Student: Which surface of ribosomal protein uL11c does this nanobody cover?

Target: MGKKVLAVVKLALPAGKATPAPPVGPALGQYGVNLVMFTKEYNAKTADQIGLIIPAQITIYEDKSYSFILKTPPASVLLKRAAQIEKGSNNGTIVASITQEQLQQIALTKLPDLNTKDVKKAMSIISGTAANMGIQIL

Starting nanobody: QLQLVESGGGLVQAGGSMRLSCAASQNTFLFYMGWHRQAPGKQRELVAKIGIKSIRYADSVKGRFTISRDNTKNTVYLQMNSLKVEDTAVYYCAAHAILQDRSYWGQGTQVTVSS

Backbone model:
């Protein structure tokens, strides 16, 4: 017997800088969730990653309690950061490069959100995203 | 796999300055970096840490120490000014992988402040 889930809400929030203002208020407020408590907990868990957008997946229960997990930023976001570019390419043109070590670090970071525990498979998945964005692996 | 090598330690007179360096063997763009120190007979303590856009200092070093990083050289620095005898310790560089429980430590560099 567990609590009944009322909703699952996904929010992309600034690490360490979440506030009860939109989008948090509109997304969670309709369920009676304690917005101040949520933002304090989120900011505490993400204080060392200020400068990133760290997604949260919030599960809301019928008694207005909640739980949340942190997700990892999209692979495309991490790849752009590693390559130091703001935009990728969607026409096959090479616009930037990263090293194998940077690829491995991204793969390790993404691993909890992927359907594999194998780092080599994770690197292959991330390499595919890199290729689609015009980012070469050196 | 990530290796950290500290340098720049040594002997300095009280009131003096010293700069520590920490060279990483790989790019650290997905790590927050820091300096810790351990004085004889004491527990290791945080001195300073630096993330992407965050910096935090221990109260005992605020205004005297500055942490910085050079991402093009994979190097983290600790500028130590107005040094006191109580700053004498082994200083360790640390790297913490973001969103994970992976940490890497250097071997340490001795800083000795004489009166």
């Amino acid at each position: 017997m567990g609590k009944k889930v009322l909703a699952v809400v996904k929010l992309a929030l600034p690490a360490g800088k979440a506030t009860p203002a939109p989008p948090v208020g509109p997304a969670l407020g309709q369920y009676g969730v304690n917005l101040v408590m949520f933002t304090k907990e989120y900011n505490a868990k993400t204080a060392d990653q200020i400068g990133l957008i760290i997604p949260a997946q919030i599960t809301i229960y019928e008694d207005k309690s909640y739980s949340f997990i942190l997700k990892t930023p999209p692979a495309s976001v991490l790849l752009k950061r590693a390559a130091q570019i703001e935009k990728g390419s969607n026409n096959g043109t090479i616009v930037a490069s990263i090293t194998q070590e940077q690829l491995q670090q991204i793969a390790l970071t993404k691993l909890p959100d992927l359907n594999t525990k194998d780092v080599k498979k994770a690197m292959s998945i991330i390499s595919g995203t890199a290729a689609n964005m015009g980012i070469q692996i050196l | 796999q990530l290796q950290l090598v500290e340098s720049g330690g040594g002997l300095v007179q009280a009131g003096g300055s010293m700069r520590l360096s920490c060279a990483a063997s790989q790019n650290t763009f997905l790590f927050y970096m820091g300096w810790h120190r351990q004085a004889p007979g004491k527990q290791r303590e945080l001195v300073a840490k630096i993330g992407i856009k965050s910096i935090r200092y221990a109260d005992s070093v605020k205004g005297r120490f500055t942490i910085s990083r050079d991402n093009t050289k994979n190097t983290v620095y600790l500028q130590m000014n107005s040094l006191k005898v109580e700053d004498t310790a082994v200083y360790y560089c640390a790297a913490h992988a973001i969103l994970q429980d992976r940490s890497y430590w250097g071997q340490g560099t001795q800083v000795t402040v004489s009166s």

Tutor: It spans a target loop around Asp48 to Leu52 and a helical face carrying Arg81, Ala82, Gln105 and Ile106. The nanobody's CDR1 loop lies mostly against the helices, CDR2 against the loop, and CDR3 reaches both. Numbering is sequential along each chain. All structures and outcomes here are predictions, so experiments might disagree.

Student: In the binder, how do phenylalanine 31 to leucine, serine 54 to threonine and arginine 102 to lysine affect affinity?

Tutor: Predicted affinity decreases. Originally, Phe31 rests on target Gln105, Ser54 meets target Ile50, and Arg102 grazes target Leu108. The mutant has no reliable pose, so contacts cannot explain the cost of these conservative swaps.

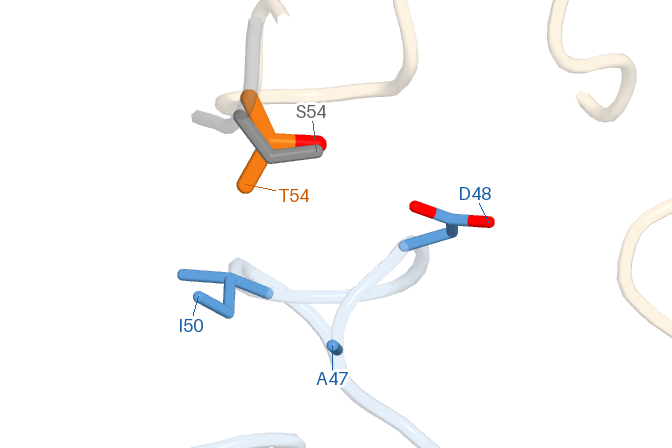
Serine 54 to threonine, with the old side chain gray, the new one orange, and target Ala47, Asp48 and Ile50 blue. Each close-up shows one of several predicted models, with close polar atoms joined by dashes; a bond that most other predictions lack is treated as absent in the text.

Student: What do phenylalanine 29 to glutamate, leucine 30 to threonine and phenylalanine 31 to asparagine do to affinity?

Tutor: They reduce it sharply in the model. All three original CDR1 residues touch target Gln105, and Phe29 and Leu30 also cover target Ile106. Polar replacements probably dismantle this hydrophobic patch, though their placement is uncertain.

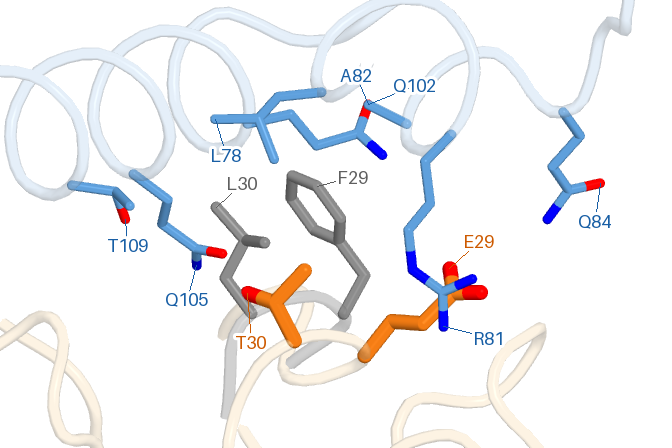
Phenylalanine 29 to glutamate and leucine 30 to threonine, overlaid on the earlier pose near target Ala82 and Gln105.

Student: Any binding penalty or bonus from leucine 30 to aspartate, phenylalanine 31 to arginine and lysine 53 to glutamate?

Tutor: A large predicted penalty, with no dependable pose. Charges replace two hydrophobic residues facing target Gln105 and may be costly to bury. The charge also reverses at binder position 53, which lay against target Ile50 and Gly51.

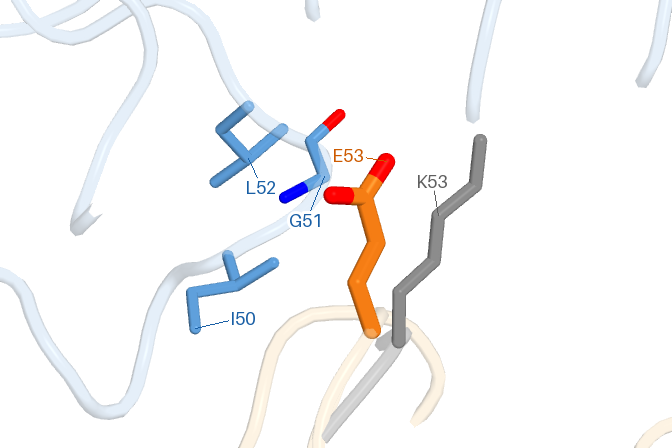
Lysine 53 to glutamate, overlaid on the earlier pose beside target Ile50, Gly51 and Leu52.

Student: Where does the mutant with tyrosine 32 to proline and glutamine 100 to phenylalanine stand?

Tutor: Behind the current lead, still the starting design, in predicted binding. Tyr32 leaned on target Asp48, and Gln100 hydrogen-bonded to the backbone of target Leu108. Phenylalanine's side chain cannot make that bond, and proline may distort CDR1, but the new arrangement is unclear.

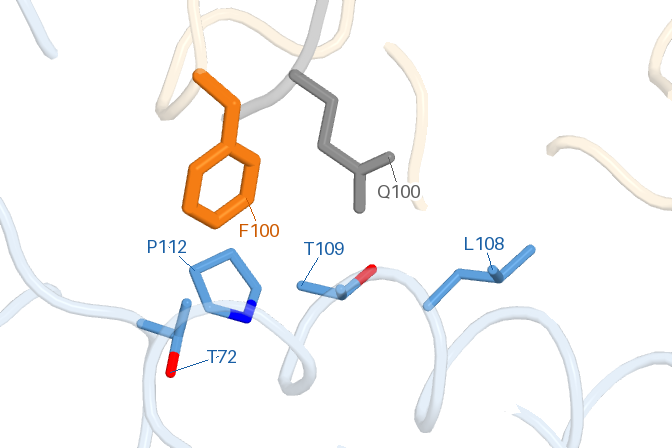
Glutamine 100 to phenylalanine near target Leu108, Thr109 and Pro112.

Student: Is glycine 51 to tyrosine an improvement or a regression?

Tutor: A predicted regression. Gly51 in CDR2 only brushes target Asp48. With no trustworthy mutant pose, I can only infer that a ring lacks room or the loop needs glycine's flexibility.

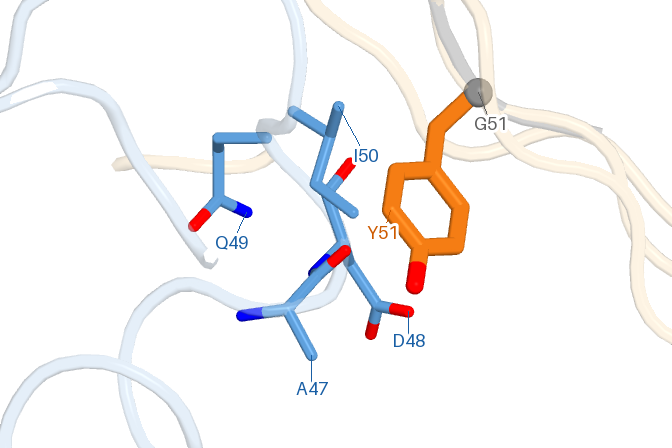
Glycine 51 to tyrosine, overlaid on the earlier pose beside target Ala47 through Ile50.

Student: How does phenylalanine 29 to isoleucine affect the bound state?

Tutor: The modelled bound state is destabilised. Phe29 reached target Ala82, Gln102, Gln105 and Ile106, while this mutant cannot be placed reliably. Hydrophobicity alone seems insufficient: the shorter, beta-branched isoleucine may fit these helices poorly.

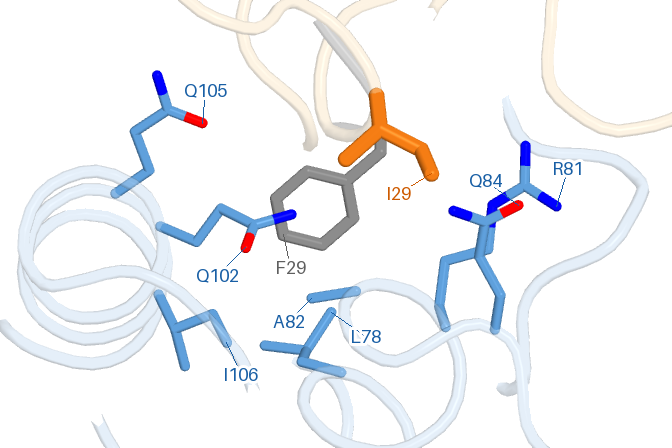
Phenylalanine 29 to isoleucine among target Ala82, Gln102, Gln105 and Ile106.

Student: Evaluate the effect of isoleucine 98 to leucine on affinity.

Tutor: Predicted affinity increases, and this mutant becomes the current lead. In CDR3, Ile98 touched target Gln49; Leu98 keeps that contact, adds a backbone hydrogen bond to it and reaches target Leu52. Moving the branch outward may let the loop settle better. Elsewhere, binder Phe29 gains a backbone bond to target Arg81, while binder Lys53 loses one to target Ile50.

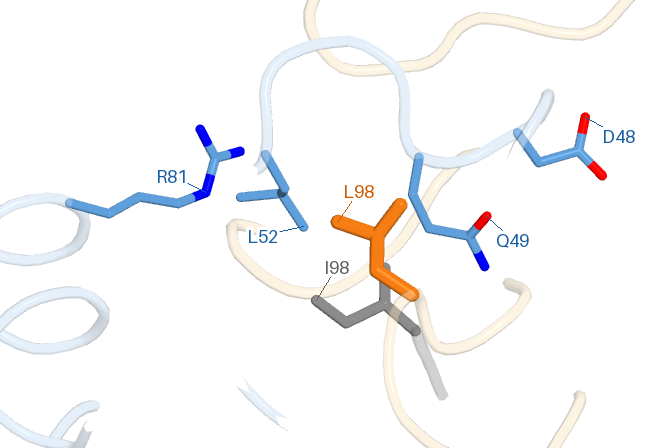
Isoleucine 98 to leucine beside target Asp48, Gln49 and Leu52.

Student: What do phenylalanine 29 to methionine and glutamine 100 to histidine do to affinity?

Tutor: They raise predicted affinity, and both join the current lead. Met29 trades the ring's contacts for packing against target Arg81 and Gln84, while binder Asn27 makes new hydrogen bonds to target Ala82 and Gln102. Gln100 was only skimming target Leu108 and Thr109; His100 sits against both and hydrogen-bonds to target Gln105. Either swap could contribute.

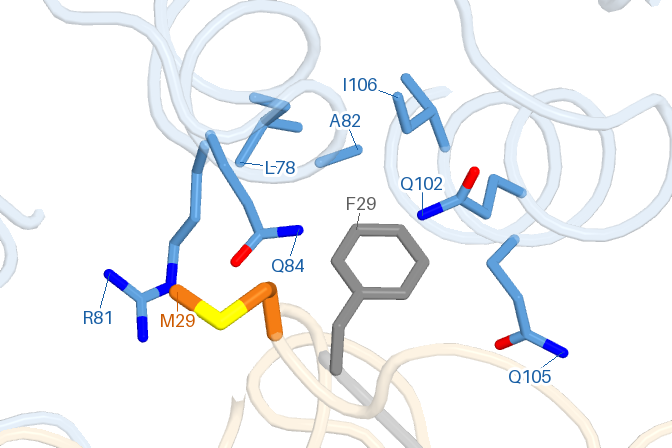
Phenylalanine 29 to methionine near target Arg81, Ala82 and Gln84.

Student: Any penalty or bonus from methionine 29 to phenylalanine, phenylalanine 31 to tyrosine and lysine 53 to arginine?

Tutor: A heavy computed penalty. Phe29 recovers its earlier packing, but Tyr31 loses hold of target Gln105. Arg53 keeps target Gly51 yet lacks the packing and backbone bond to target Ile50 that Lys53 has in the current lead. Even similar side chains can shift contacts.

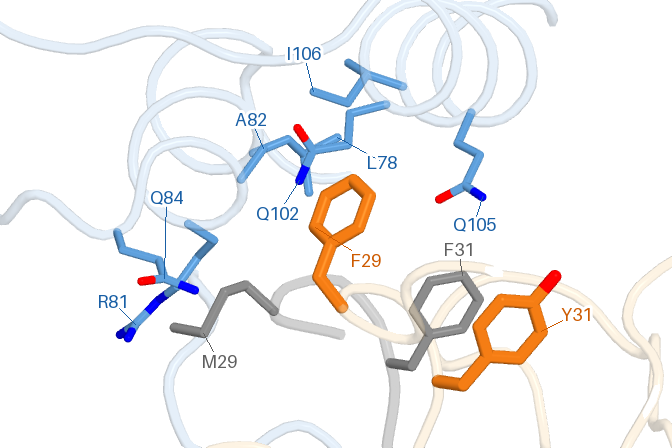
Methionine 29 to phenylalanine and phenylalanine 31 to tyrosine near target Arg81, Gln105 and Ile106.

Student: Where does methionine 29 to phenylalanine stand by itself?

Tutor: Behind the current lead in predicted binding. The ring regains its contacts, but the backbone bond to target Arg81 disappears, as do binder Asn27's bonds to target Ala82 and Gln102. Methionine may suit that network better. The previous mutant's larger drop suggests its other two swaps jointly added harm.

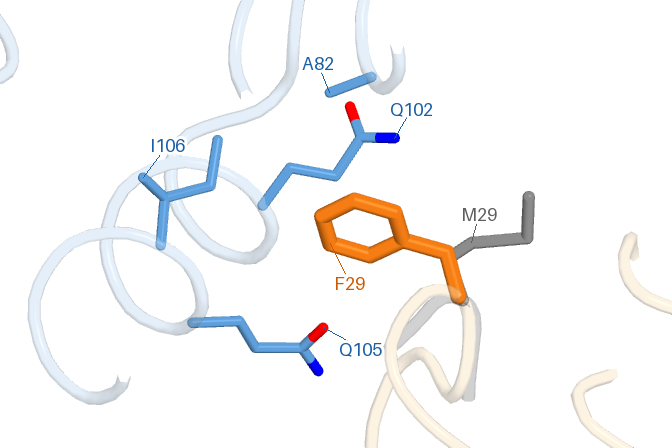
Methionine 29 to phenylalanine, with the old binder overlaid on the new pose near target Ala82, Gln102, Gln105 and Ile106.

Student: Do methionine 29 to phenylalanine, tyrosine 32 to alanine and leucine 99 to phenylalanine make an improvement or a regression?

Tutor: A predicted improvement, and all three enter the current lead. Phe99 keeps leucine's contacts with target Leu52, Pro73, Leu78 and Thr109 and adds Thr72, perhaps filling this largely nonpolar patch better. Ala32 still touches target Asp48. Phe29 now combines its broad packing with the backbone bond to target Arg81. This comparison cannot divide the credit.

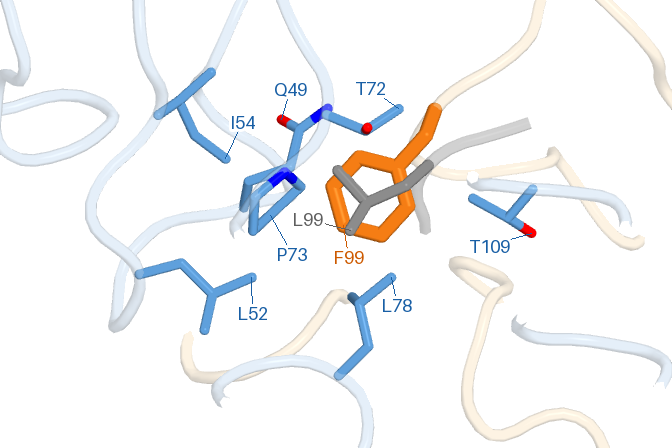
Leucine 99 to phenylalanine among target Leu52, Thr72, Pro73, Leu78 and Thr109.

Student: How does glycine 51 to isoleucine affect the bound state?

Tutor: It is strongly destabilised in the model, with no convincing pose. As with tyrosine, bulk replaces a glycine lying near target Asp48, again suggesting crowding or backbone strain.

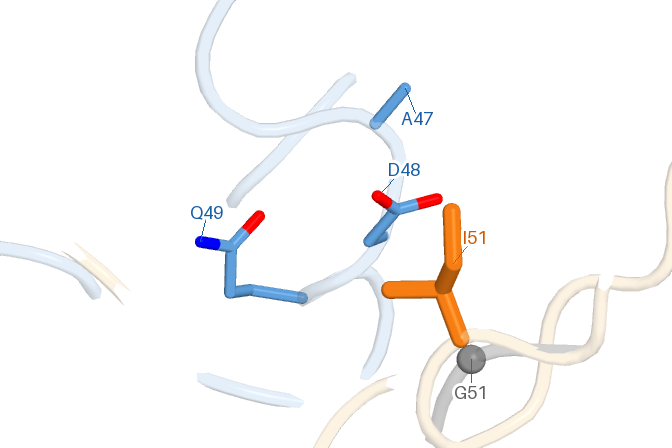
Glycine 51 to isoleucine, overlaid on the earlier pose beside target Ala47, Asp48 and Gln49.

Student: Evaluate asparagine 27 to threonine, phenylalanine 29 to tyrosine and serine 54 to lysine.

Tutor: Predicted affinity decreases greatly. Thr27 loses the backbone bond to target Gln105, and Lys54 exchanges serine's bond to the backbone of target Ala47 for contact with target Ile50. Tyr29 bonds to the backbone of target Gln102 but stops packing against target Gln105. The losses may outweigh the gains.

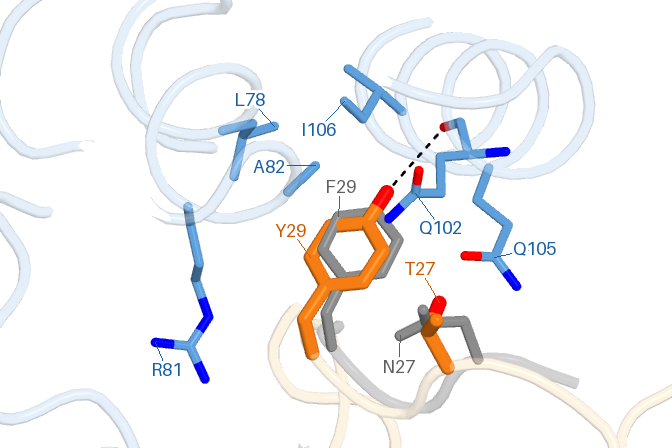
Phenylalanine 29 to tyrosine and asparagine 27 to threonine near target Arg81, Gln102 and Gln105.

Student: What does isoleucine 52 to tyrosine do to affinity?

Tutor: It leaves predicted affinity about the same, so Ile52 stays. Tyr52 preserves the backbone bond to target Asp48 and packing against target Gln49, Leu52 and Arg81. It gains target Gly51, but binder Lys53 and Leu98 lose some packing, possibly cancelling the benefit.

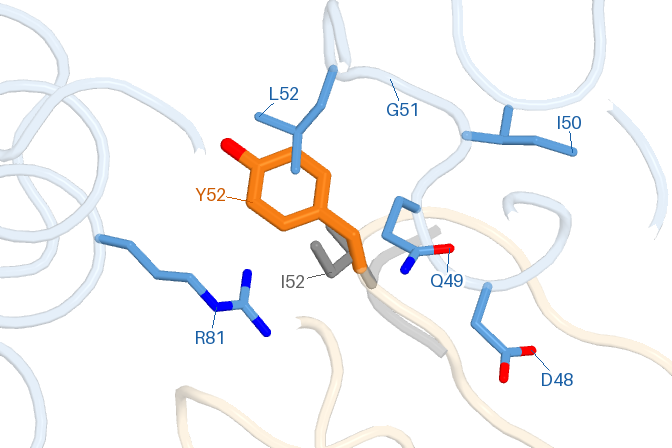
Isoleucine 52 to tyrosine beside target Asp48, Gly51, Leu52 and Arg81.

Student: Any penalty or bonus from phenylalanine 99 to leucine?

Tutor: A large predicted penalty. Leucine retains target Pro73 and Thr109 but loses Leu52, Thr72 and Leu78. The backbone bonds made by binder Phe29 and Ile52 also vanish. This single swap supports Phe99 as an anchor in the current lead, perhaps steadying the other loops too.

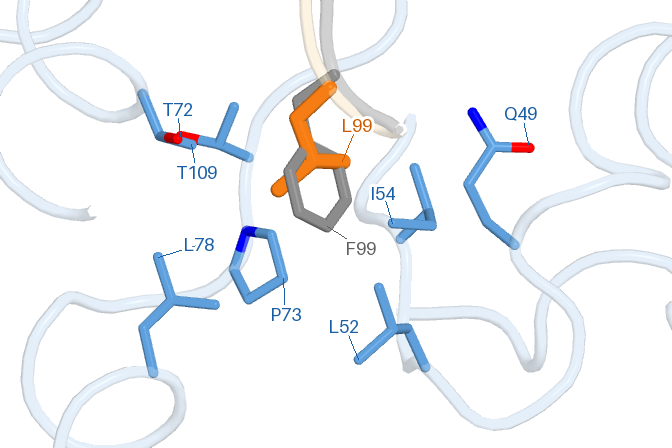
Phenylalanine 99 to leucine among target Leu52, Thr72, Pro73 and Leu78.

Student: Where does the mutant with phenylalanine 29 to glutamine and phenylalanine 99 to isoleucine stand?

Tutor: Far behind the current lead in predicted binding, without a credible pose. It removes the rings covering target Ala82 and Ile106 and target Pro73 and Leu78, plausibly weakening both patches together.

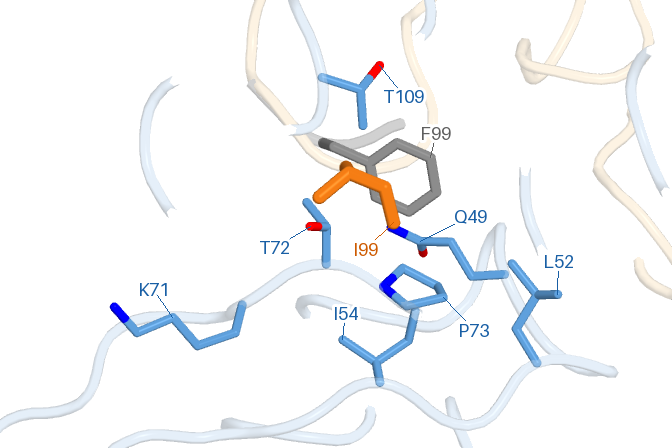
Phenylalanine 99 to isoleucine near target Leu52, Thr72 and Pro73.

Student: Do glutamine 26 to asparagine, asparagine 27 to arginine and phenylalanine 31 to glutamine make an improvement or a regression?

Tutor: A large predicted regression. Gln26 rested on target Glu101, Asn27's backbone bonded to target Gln105, and Phe31 only grazed that residue. The mutant's placement is uncertain, so the cause remains open.

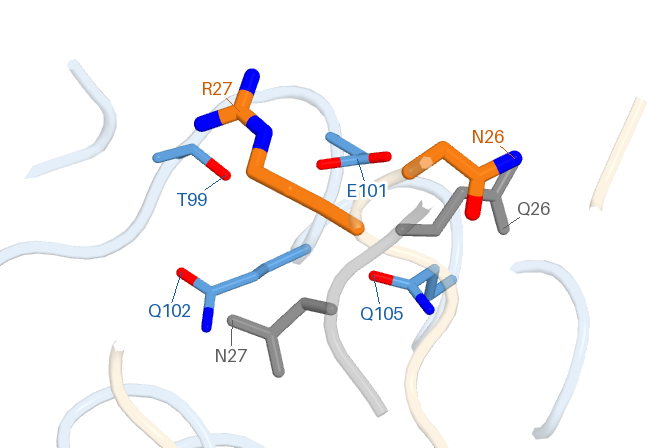
Glutamine 26 to asparagine and asparagine 27 to arginine, overlaid on the earlier pose near target Glu101, Gln102 and Gln105.

Student: How do isoleucine 52 to histidine and leucine 98 to asparagine affect the bound state?

Tutor: The modelled bound state is greatly destabilised. His52 keeps isoleucine's contacts and adds a hydrogen bond to target Arg81. Asn98 leaves target Asp48 and Gln49 to bond with the backbone of target Lys45, and CDR1 contacts rearrange. Losing leucine's packing is a plausible cause, though neither swap is isolated.

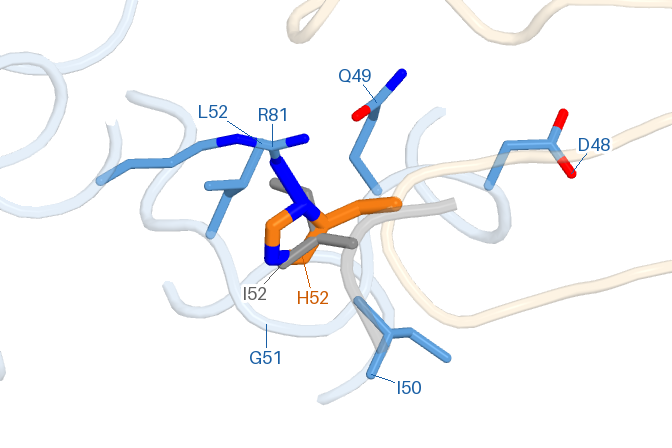
Isoleucine 52 to histidine beside target Asp48, Gln49, Leu52 and Arg81.

Student: Which design ranks best overall?

Tutor: The one with tyrosine 32 to alanine, isoleucine 98 to leucine, leucine 99 to phenylalanine and glutamine 100 to histidine. Its predicted binding is far better than the start's, with moderate confidence in the interface.

Its sequence: QLQLVESGGGLVQAGGSMRLSCAASQNTFLFAMGWHRQAPGKQRELVAKIGIKSIRYADSVKGRFTISRDNTKNTVYLQMNSLKVEDTAVYYCAAHALFHDRSYWGQGTQVTVSS

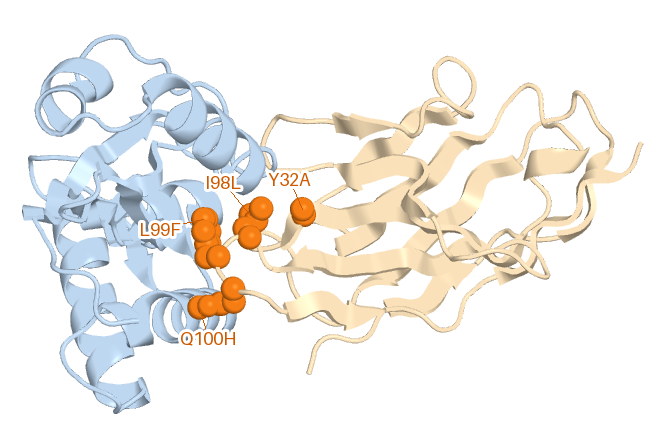
The whole final complex, with the target pale blue, the binder pale orange and side chains differing from the start as orange spheres.

Student: What does this target want from a binder?

Tutor: The predictions favor well-fitted hydrophobic side chains in CDR3: phenylalanine at 99 against target Leu52, Pro73 and Leu78, and leucine at 98 beside target Gln49. Binder position 29 suits a large nonpolar residue against the helices; the best design has phenylalanine, although methionine does better in one background. Ala32 and His100 are compatible, but neither is tested alone.

In CDR2, they favor glycine at 51 and accept isoleucine or tyrosine at 52, while binder Lys49 and Arg56 form salt bridges with target Asp48. They argue against bulk at binder position 51 and, from combined swaps only, against polar or charged replacements at binder positions 29 to 31 and 98.